Nanobody mutants against a Fusobacterium DUF4325 domain-containing protein

The binder covers a mostly helical surface of a DUF4325 domain-containing protein from Fusobacterium, where helices and a stretch of strand present both hydrophobic and charged side chains. It is a nanobody of 126 residues, with three binding loops called CDR1, CDR2 and CDR3. All structures and binding outcomes here are computed predictions, not measurements.

Target sequence: MNLVLSKIFETSVLVSPKKALQLCSMVARKIKKGDSVVIDFNGIKATTLAFLYVLFSNIVKECGKDVKSLVSIENASKELKEEFKYLKQNYKELCEKFSHLDVITA

Starting nanobody: EVQLVESGGGLVQAGGSLRLFCAASGFTFSDYDFAWLRQAPGKRREWVADIDDDGKTHYADSVKDRFTISRDNAKNTVSLQMNSLKPEDTAIYFCARLTFFNTLGPRSGDIGNAYWGQGTQVTVSS

Predicted complex (target, then binder):
């Protein structure tokens, strides 16, 4: 199943951690049914680290080991792929930063 | 259709060197990150090294400075140069094509249903 983010959220810019949690819930429901999910970044021009961190960390928490088998990411621009690499490289620090600051999701 | 075929394993004496190869087919090689994993008898599979699509590498502490991962996008191959081999390096070595989530957070030998090959045996005698 293909979740085209630009169409789901009707925007080319993803900044809201609340929308990241909404997306995580959609993914988790599909994974619990045994469905494969594609998170499709076609049409997305920009994101924030807060959005990406909240999305990916919560998908991992909710889906566990099934995430590596059933969830894929496609059609991200080269610029977004660089943000993904930054997130991965700094993942532990970002986890501490967001947990420490009580950011917005609670 | 995705295939990863490892080769280059064998028997080598401690202190020796060995080079492993992984031939990839059935997908656009340059779009993906790759890893070498290994599994010794009776032990859990462990992460050895990985290389991203830009050539940036990461190594397990146990092999750092002795092993070198590399990729050749023209030949669709991943290689692992293993120097100063120790008996503790004895294992079946697997080549894996990684997903985004395999490198999110700590590396581990649990890569889910990511594609990997049948492996190649490396035996280091003392």

Numbering runs sequentially along each chain, not by an antibody scheme. At the start, the binder's F100, F101 and L104 in CDR3 lie against hydrophobic target residues, while D53 and D54 in CDR2 form salt bridges with target K85. Each mutant is made from, and compared with, the best design so far, called the template.

The backbone of binder D110, in CDR3, hydrogen-bonds to target K68. Is binding preserved, improved or reduced following D110E? Reduced, by prediction, and the template stays. The mutant cannot be placed reliably on the target. Since the charge is unchanged, the longer side chain may fit the loop less well.

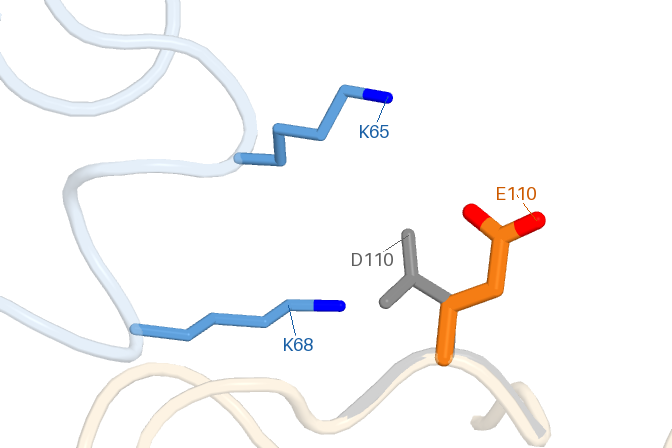
D110E laid onto the template's pose near target K65 and K68, with the old side chain gray, the new one orange and target residues blue. Dashes in these pictures mark polar contacts in a single prediction; the text counts only contacts that most of the models share.

Binder T103, in CDR3, rests against target K88 and hydrogen-bonds to it. Should T103Y go into affinity maturation? No; it is predicted to undermine binding severely. No dependable pose emerges, perhaps because this loop has trouble accommodating a large ring beside K88.

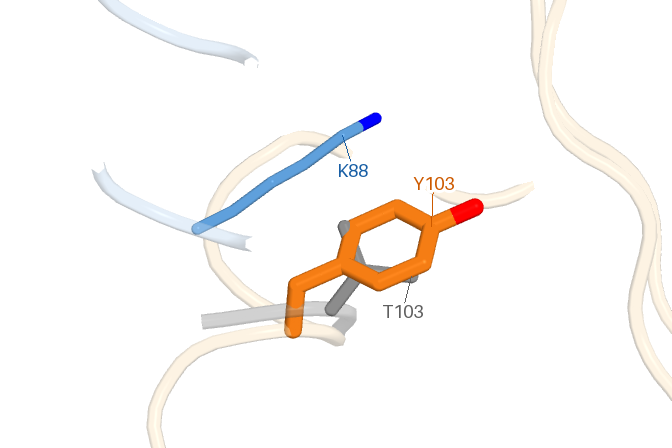
T103Y beside target K88.

Binder G105, in CDR3, only grazes target Y91. Does the G105L mutant hold on as well as before? Yes, and even better in the model, so it becomes the template. The leucine lies against target V60 and K68, probably burying nonpolar surface that glycine cannot cover. Elsewhere, binder D33 and D53 gain salt bridges to target K88, binder F100 loses its contacts with that lysine, and binder D54 no longer sits near the like charge of target E82. The benefit may therefore include a wider readjustment.

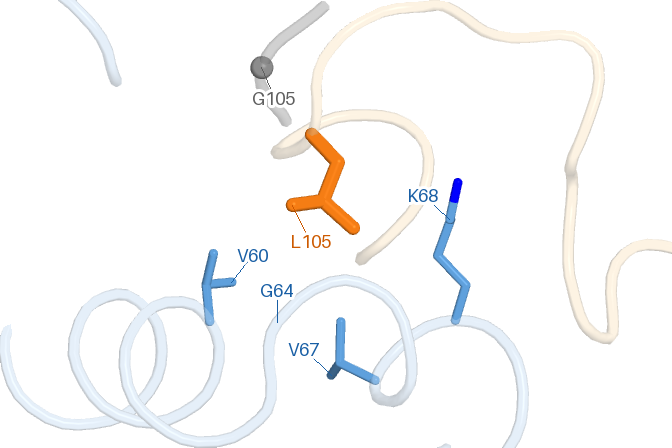
G105L with target V60, G64, V67 and K68, the old binder laid onto the new pose.

In this template, binder D54 in CDR2 has a salt bridge to target K85 and a hydrogen bond to target Q89. Which way does D54I shift affinity? Neither way; predicted affinity is about the same, and the template stays. Isoleucine only brushes Q89, but binder D52 picks up a hydrogen bond to it, suggesting that neighbors can cover for D54.

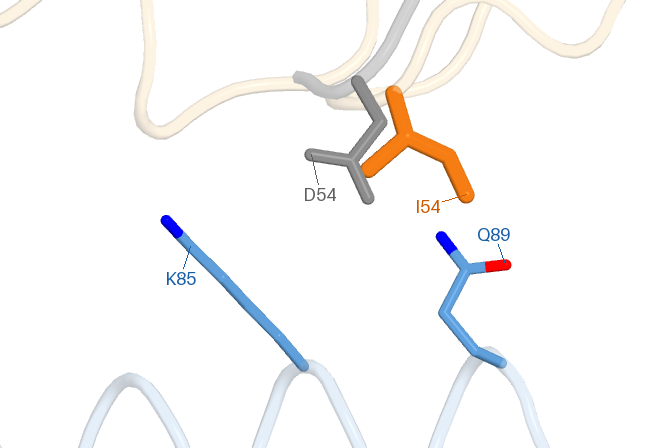
D54I with target K85 and Q89.

Binder L104, in CDR3, nestles against target L87, K88 and Y91. Is binding preserved, improved or reduced by L104D? Greatly reduced, the model predicts, with no trustworthy pose. Aspartate probably pays heavily for shedding water in this largely nonpolar spot, even with a lysine nearby.

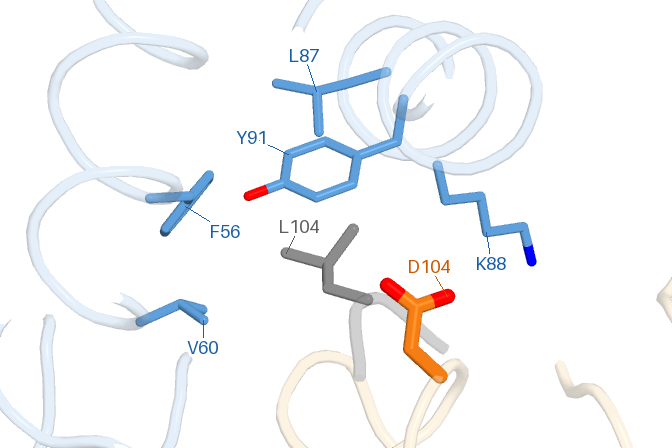
L104D laid onto the template's pose, with target F56, V60, L87, K88 and Y91.

Binder F100, in CDR3, sits against target F56, I73 and F84. Should F100S be carried forward? No; predicted binding falls sharply, and the mutant's placement is uncertain. A small, polar serine would likely leave empty the hydrophobic space that the ring fills.

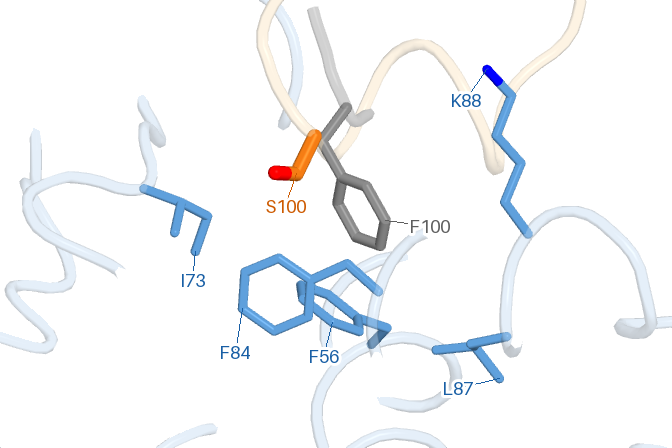
F100S with target F56, I73, F84, L87 and K88.

Binder G112, in CDR3, has only glancing contact with target K68 and S69. Does the G112D mutant hold on as well as the template? No, it is predicted to hold far less well, and it finds no convincing pose. The old contacts do not explain so large a loss. The loop may need glycine's small size or backbone freedom here.

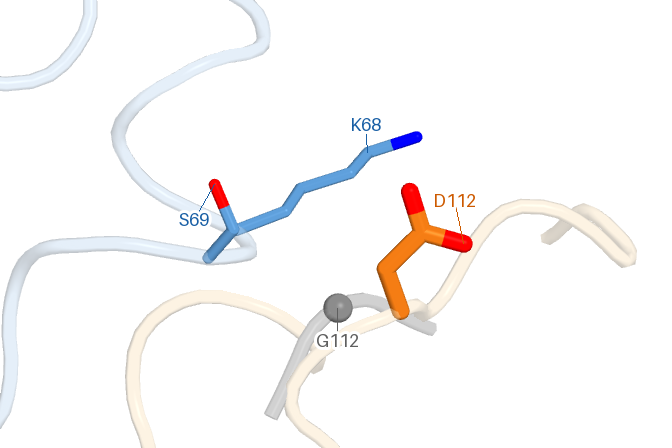
G112D near target K68 and S69.

Which way does affinity move with F100K, which replaces the binder ring lying on target F56, I73 and F84? Steeply downward, by prediction, with no reliable pose. Lysine is long but charged, and together with the serine result this suggests that the site needs hydrophobic bulk.

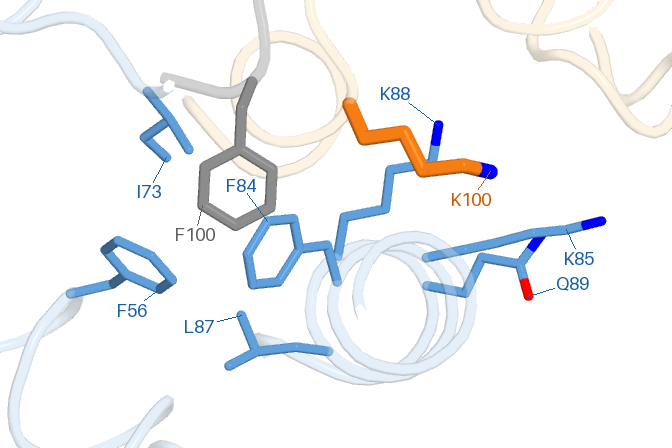
F100K laid onto the template's pose, with target F56, I73, F84, K85, L87, K88 and Q89.

With L105 in the template, binder T103 leans on target K88 without a hydrogen bond. Is binding preserved, improved or reduced by T103Y in this setting? Reduced, in the prediction. The tyrosine does settle against K88, as does binder F100, but binder L104 loses target L87. In both settings, the larger residue seems to disturb how the loop sits.

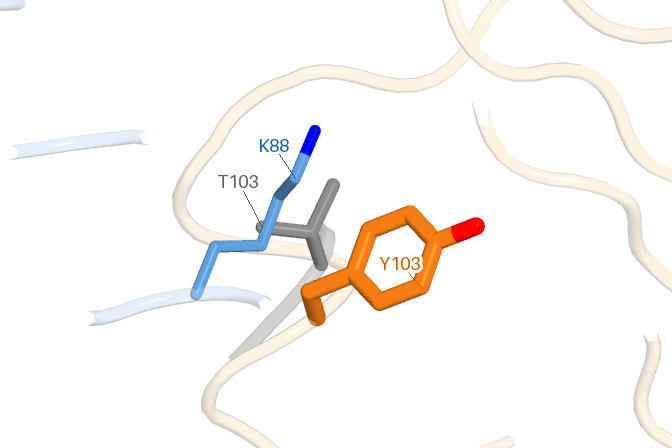
T103Y shown with target K88.

Binder D33 in CDR1 forms a salt bridge with target K88, and binder D53 in CDR2 pairs with both K85 and K88. Binder F101 in CDR3 contacts target F56, I59, V60, V67, V71 and I73. Should D33W+D53Y+F101V go forward? No; it is predicted to weaken binding greatly, and the complex cannot be modeled with confidence. Losing the acids and shrinking a hydrophobic anchor could each hurt, but their effects cannot be separated.

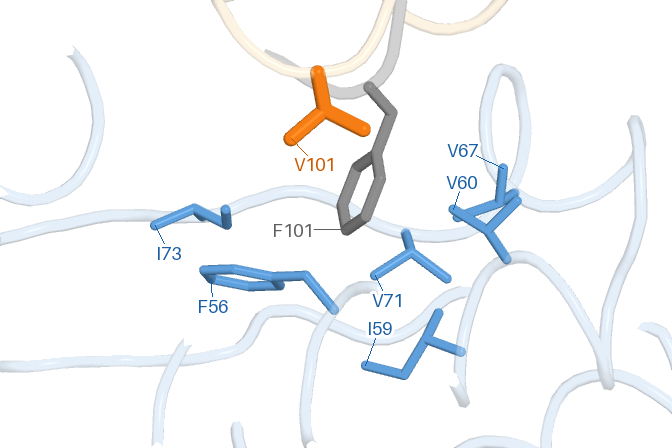
F101V laid onto the template's pose, with target F56, I59, V60, V67, V71 and I73.

Binder D31, in CDR1, makes a salt bridge with target K81. Does the D31T mutant keep its hold? It holds less well in the model. Threonine scarcely reaches K81, and the binder's CDR2 loses some contacts with target K85, K88 and Q89. The missing charge pair is a plausible cause.

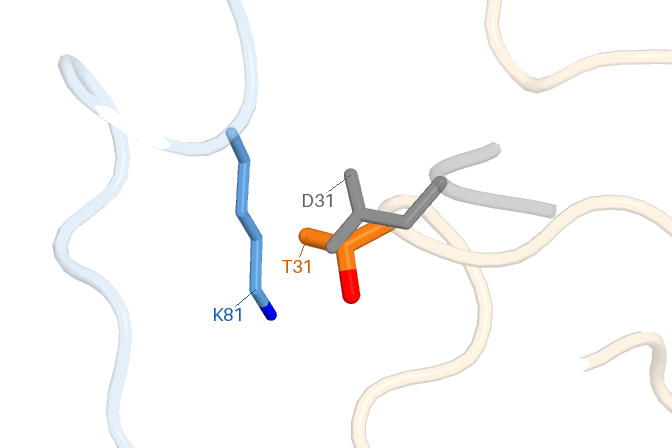
D31T beside target K81.

Binder N102, in CDR3, just brushes target K68. In which direction does N102D shift affinity? Downward, by prediction. The aspartate forms no salt bridge with K68, while binder D53 loses its bridge to target K88 and binder L104 loses target L87. The new charge may unsettle the loop without gaining a partner.

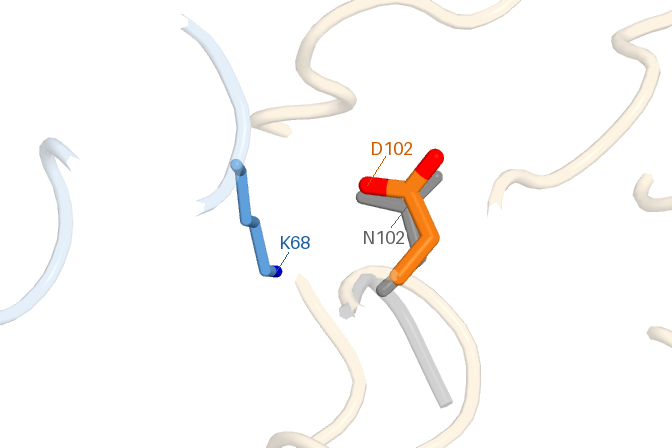
N102D near target K68.

Is binding preserved, improved or reduced by D54N, at the binder acid that pairs with target K85 and hydrogen-bonds to Q89? Preserved, as modeled, and the template keeps D54. Asparagine hardly touches either partner. As with isoleucine, the charge at this position appears dispensable.

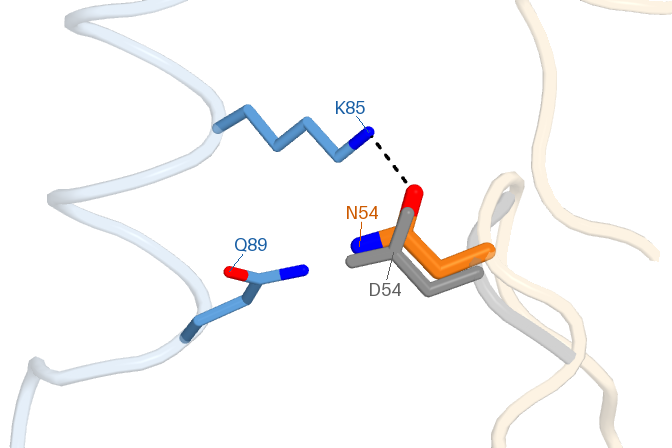
D54N with target K85 and Q89.

Should D33E, which lengthens the binder's CDR1 acid paired with target K88, go into affinity maturation? It is optional; predicted binding is about the same, and the template keeps D33. Glutamate retains the salt bridge. Binder F100 and T103 gain contacts with K88 while binder D53 and D54 lose some of their own, changes that may roughly cancel.

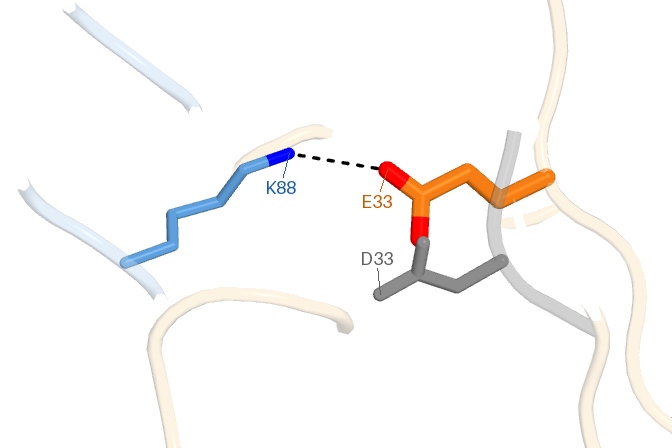
D33E beside target K88.

Binder S108, in CDR3, lightly touches target K68. Does the S108G mutant hold on as well as before? No, its predicted hold is weaker. Glycine makes no lasting contact with the target. So small a change in contacts explains little, though a more flexible loop could be responsible.

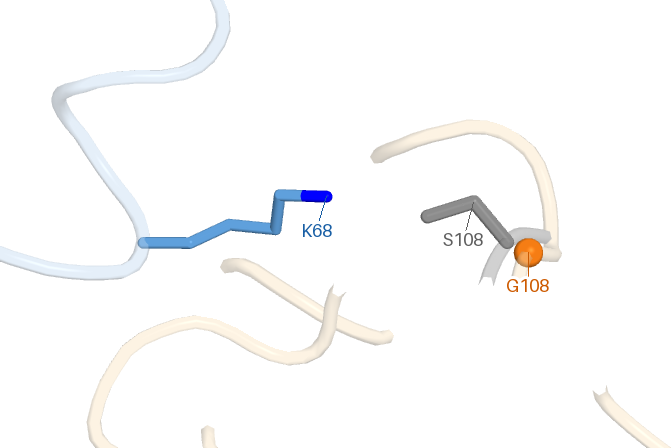
S108G near target K68.

Which way does D31L move affinity, replacing the binder's CDR1 acid paired with target K81? Downward, the model predicts. Leucine rests on target K78 and K81, but the binder loses contacts with target L87, K88 and Q89 elsewhere. Nonpolar contact with the lysines apparently does not make up for these losses and the missing salt bridge.

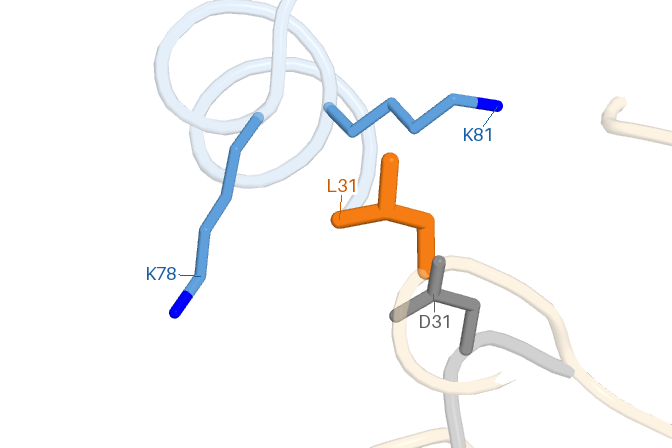
D31L with target K78 and K81.

Binder D31 pairs with target K81, binder F101 lies among target F56, I59, V60, V67, V71 and I73, and binder L104 meets target L87, K88 and Y91. Is binding preserved, improved or reduced following D31N+F101W+L104F? Improved, by prediction, and all three mutations enter the template. Tryptophan trades target F56 for K68 and hydrogen-bonds to the backbone of target V71, which a phenylalanine side chain cannot do. F104 keeps the leucine's partners and adds target F56 and V60. N31 only skims K81, and binder D33 and D53 lose their salt bridges to target K88, which gains contacts with binder F100 and T103. Fuller aromatic packing may outweigh the lost charge pairs, but no single mutation can be credited.

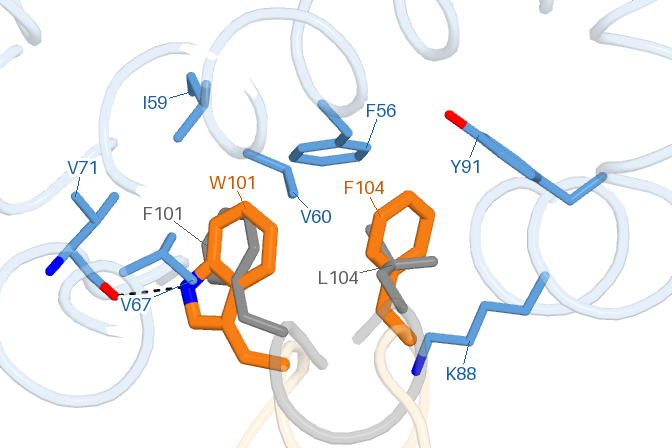
F101W+L104F with target F56, I59, V60, V67, V71, K88 and Y91.

Binder K56, in CDR2, makes only faint contact with target Q89. Should K56T be carried forward? Yes; it is predicted to boost binding, and this mutant becomes the template. Threonine has no persistent target contact, although binder W101 now reaches target F56. Local contacts do not explain the gain. Removing a positive charge near a lysine-rich surface may help.

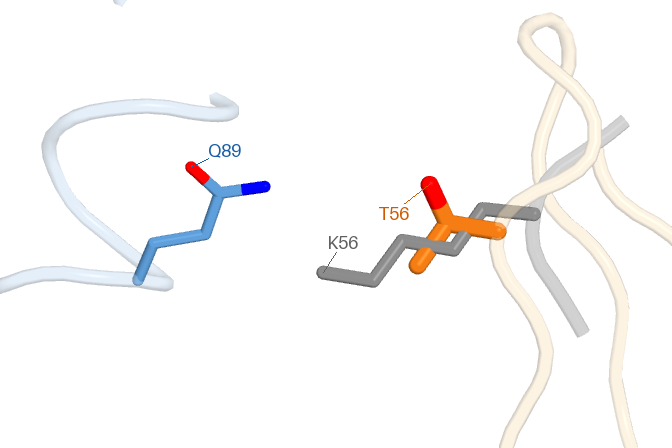
K56T near target Q89.

The best design of the series carries D31N+K56T+F101W+L104F+G105L. It is predicted to bind far better than the start, and its interface is modeled with confidence.

Final nanobody: EVQLVESGGGLVQAGGSLRLFCAASGFTFSNYDFAWLRQAPGKRREWVADIDDDGTTHYADSVKDRFTISRDNAKNTVSLQMNSLKPEDTAIYFCARLTFWNTFLPRSGDIGNAYWGQGTQVTVSS

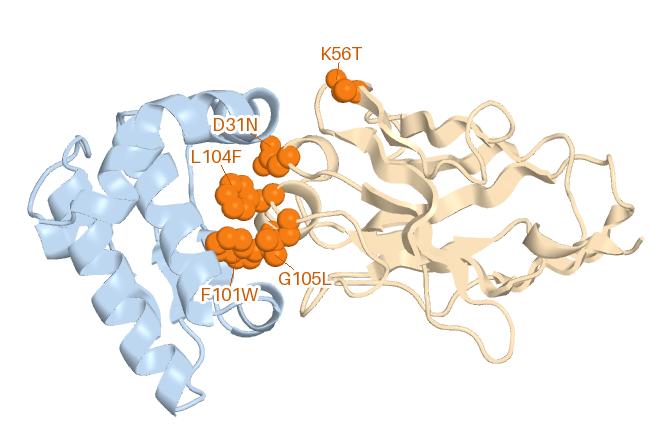
The whole final complex, with the target pale blue, the binder pale orange and side chains that differ from the start as orange spheres.

What does this target want from a binder? The predictions favor a CDR3 that lays large hydrophobic side chains across its nonpolar patch. Binder F100 covers target F56, I73 and F84, and binder L105 covers target V60 and K68. Binder W101 and F104, favored as part of a combined change, span the patch from target V71 to Y91, with the tryptophan adding a hydrogen bond to the target's backbone.

Around that core, the predictions favor acidic or small polar partners for the target's lysines. In the best design, binder D52, D53 and D54 pair with target K85, although D54 looks replaceable. Binder T103 hydrogen-bonds to target K88, while binder S108 and the backbones of D110 and N113 hold target K68. Threonine is preferred to lysine at binder position 56.

The predictions argue against small polar or charged residues in the core at binder positions 100 and 104, tyrosine at 103, and threonine or leucine at 31. They also favor leaving binder N102, S108, D110 and G112 alone, since even residues with little side-chain contact may shape the loop. A nearby target lysine is not reason enough to add an acid.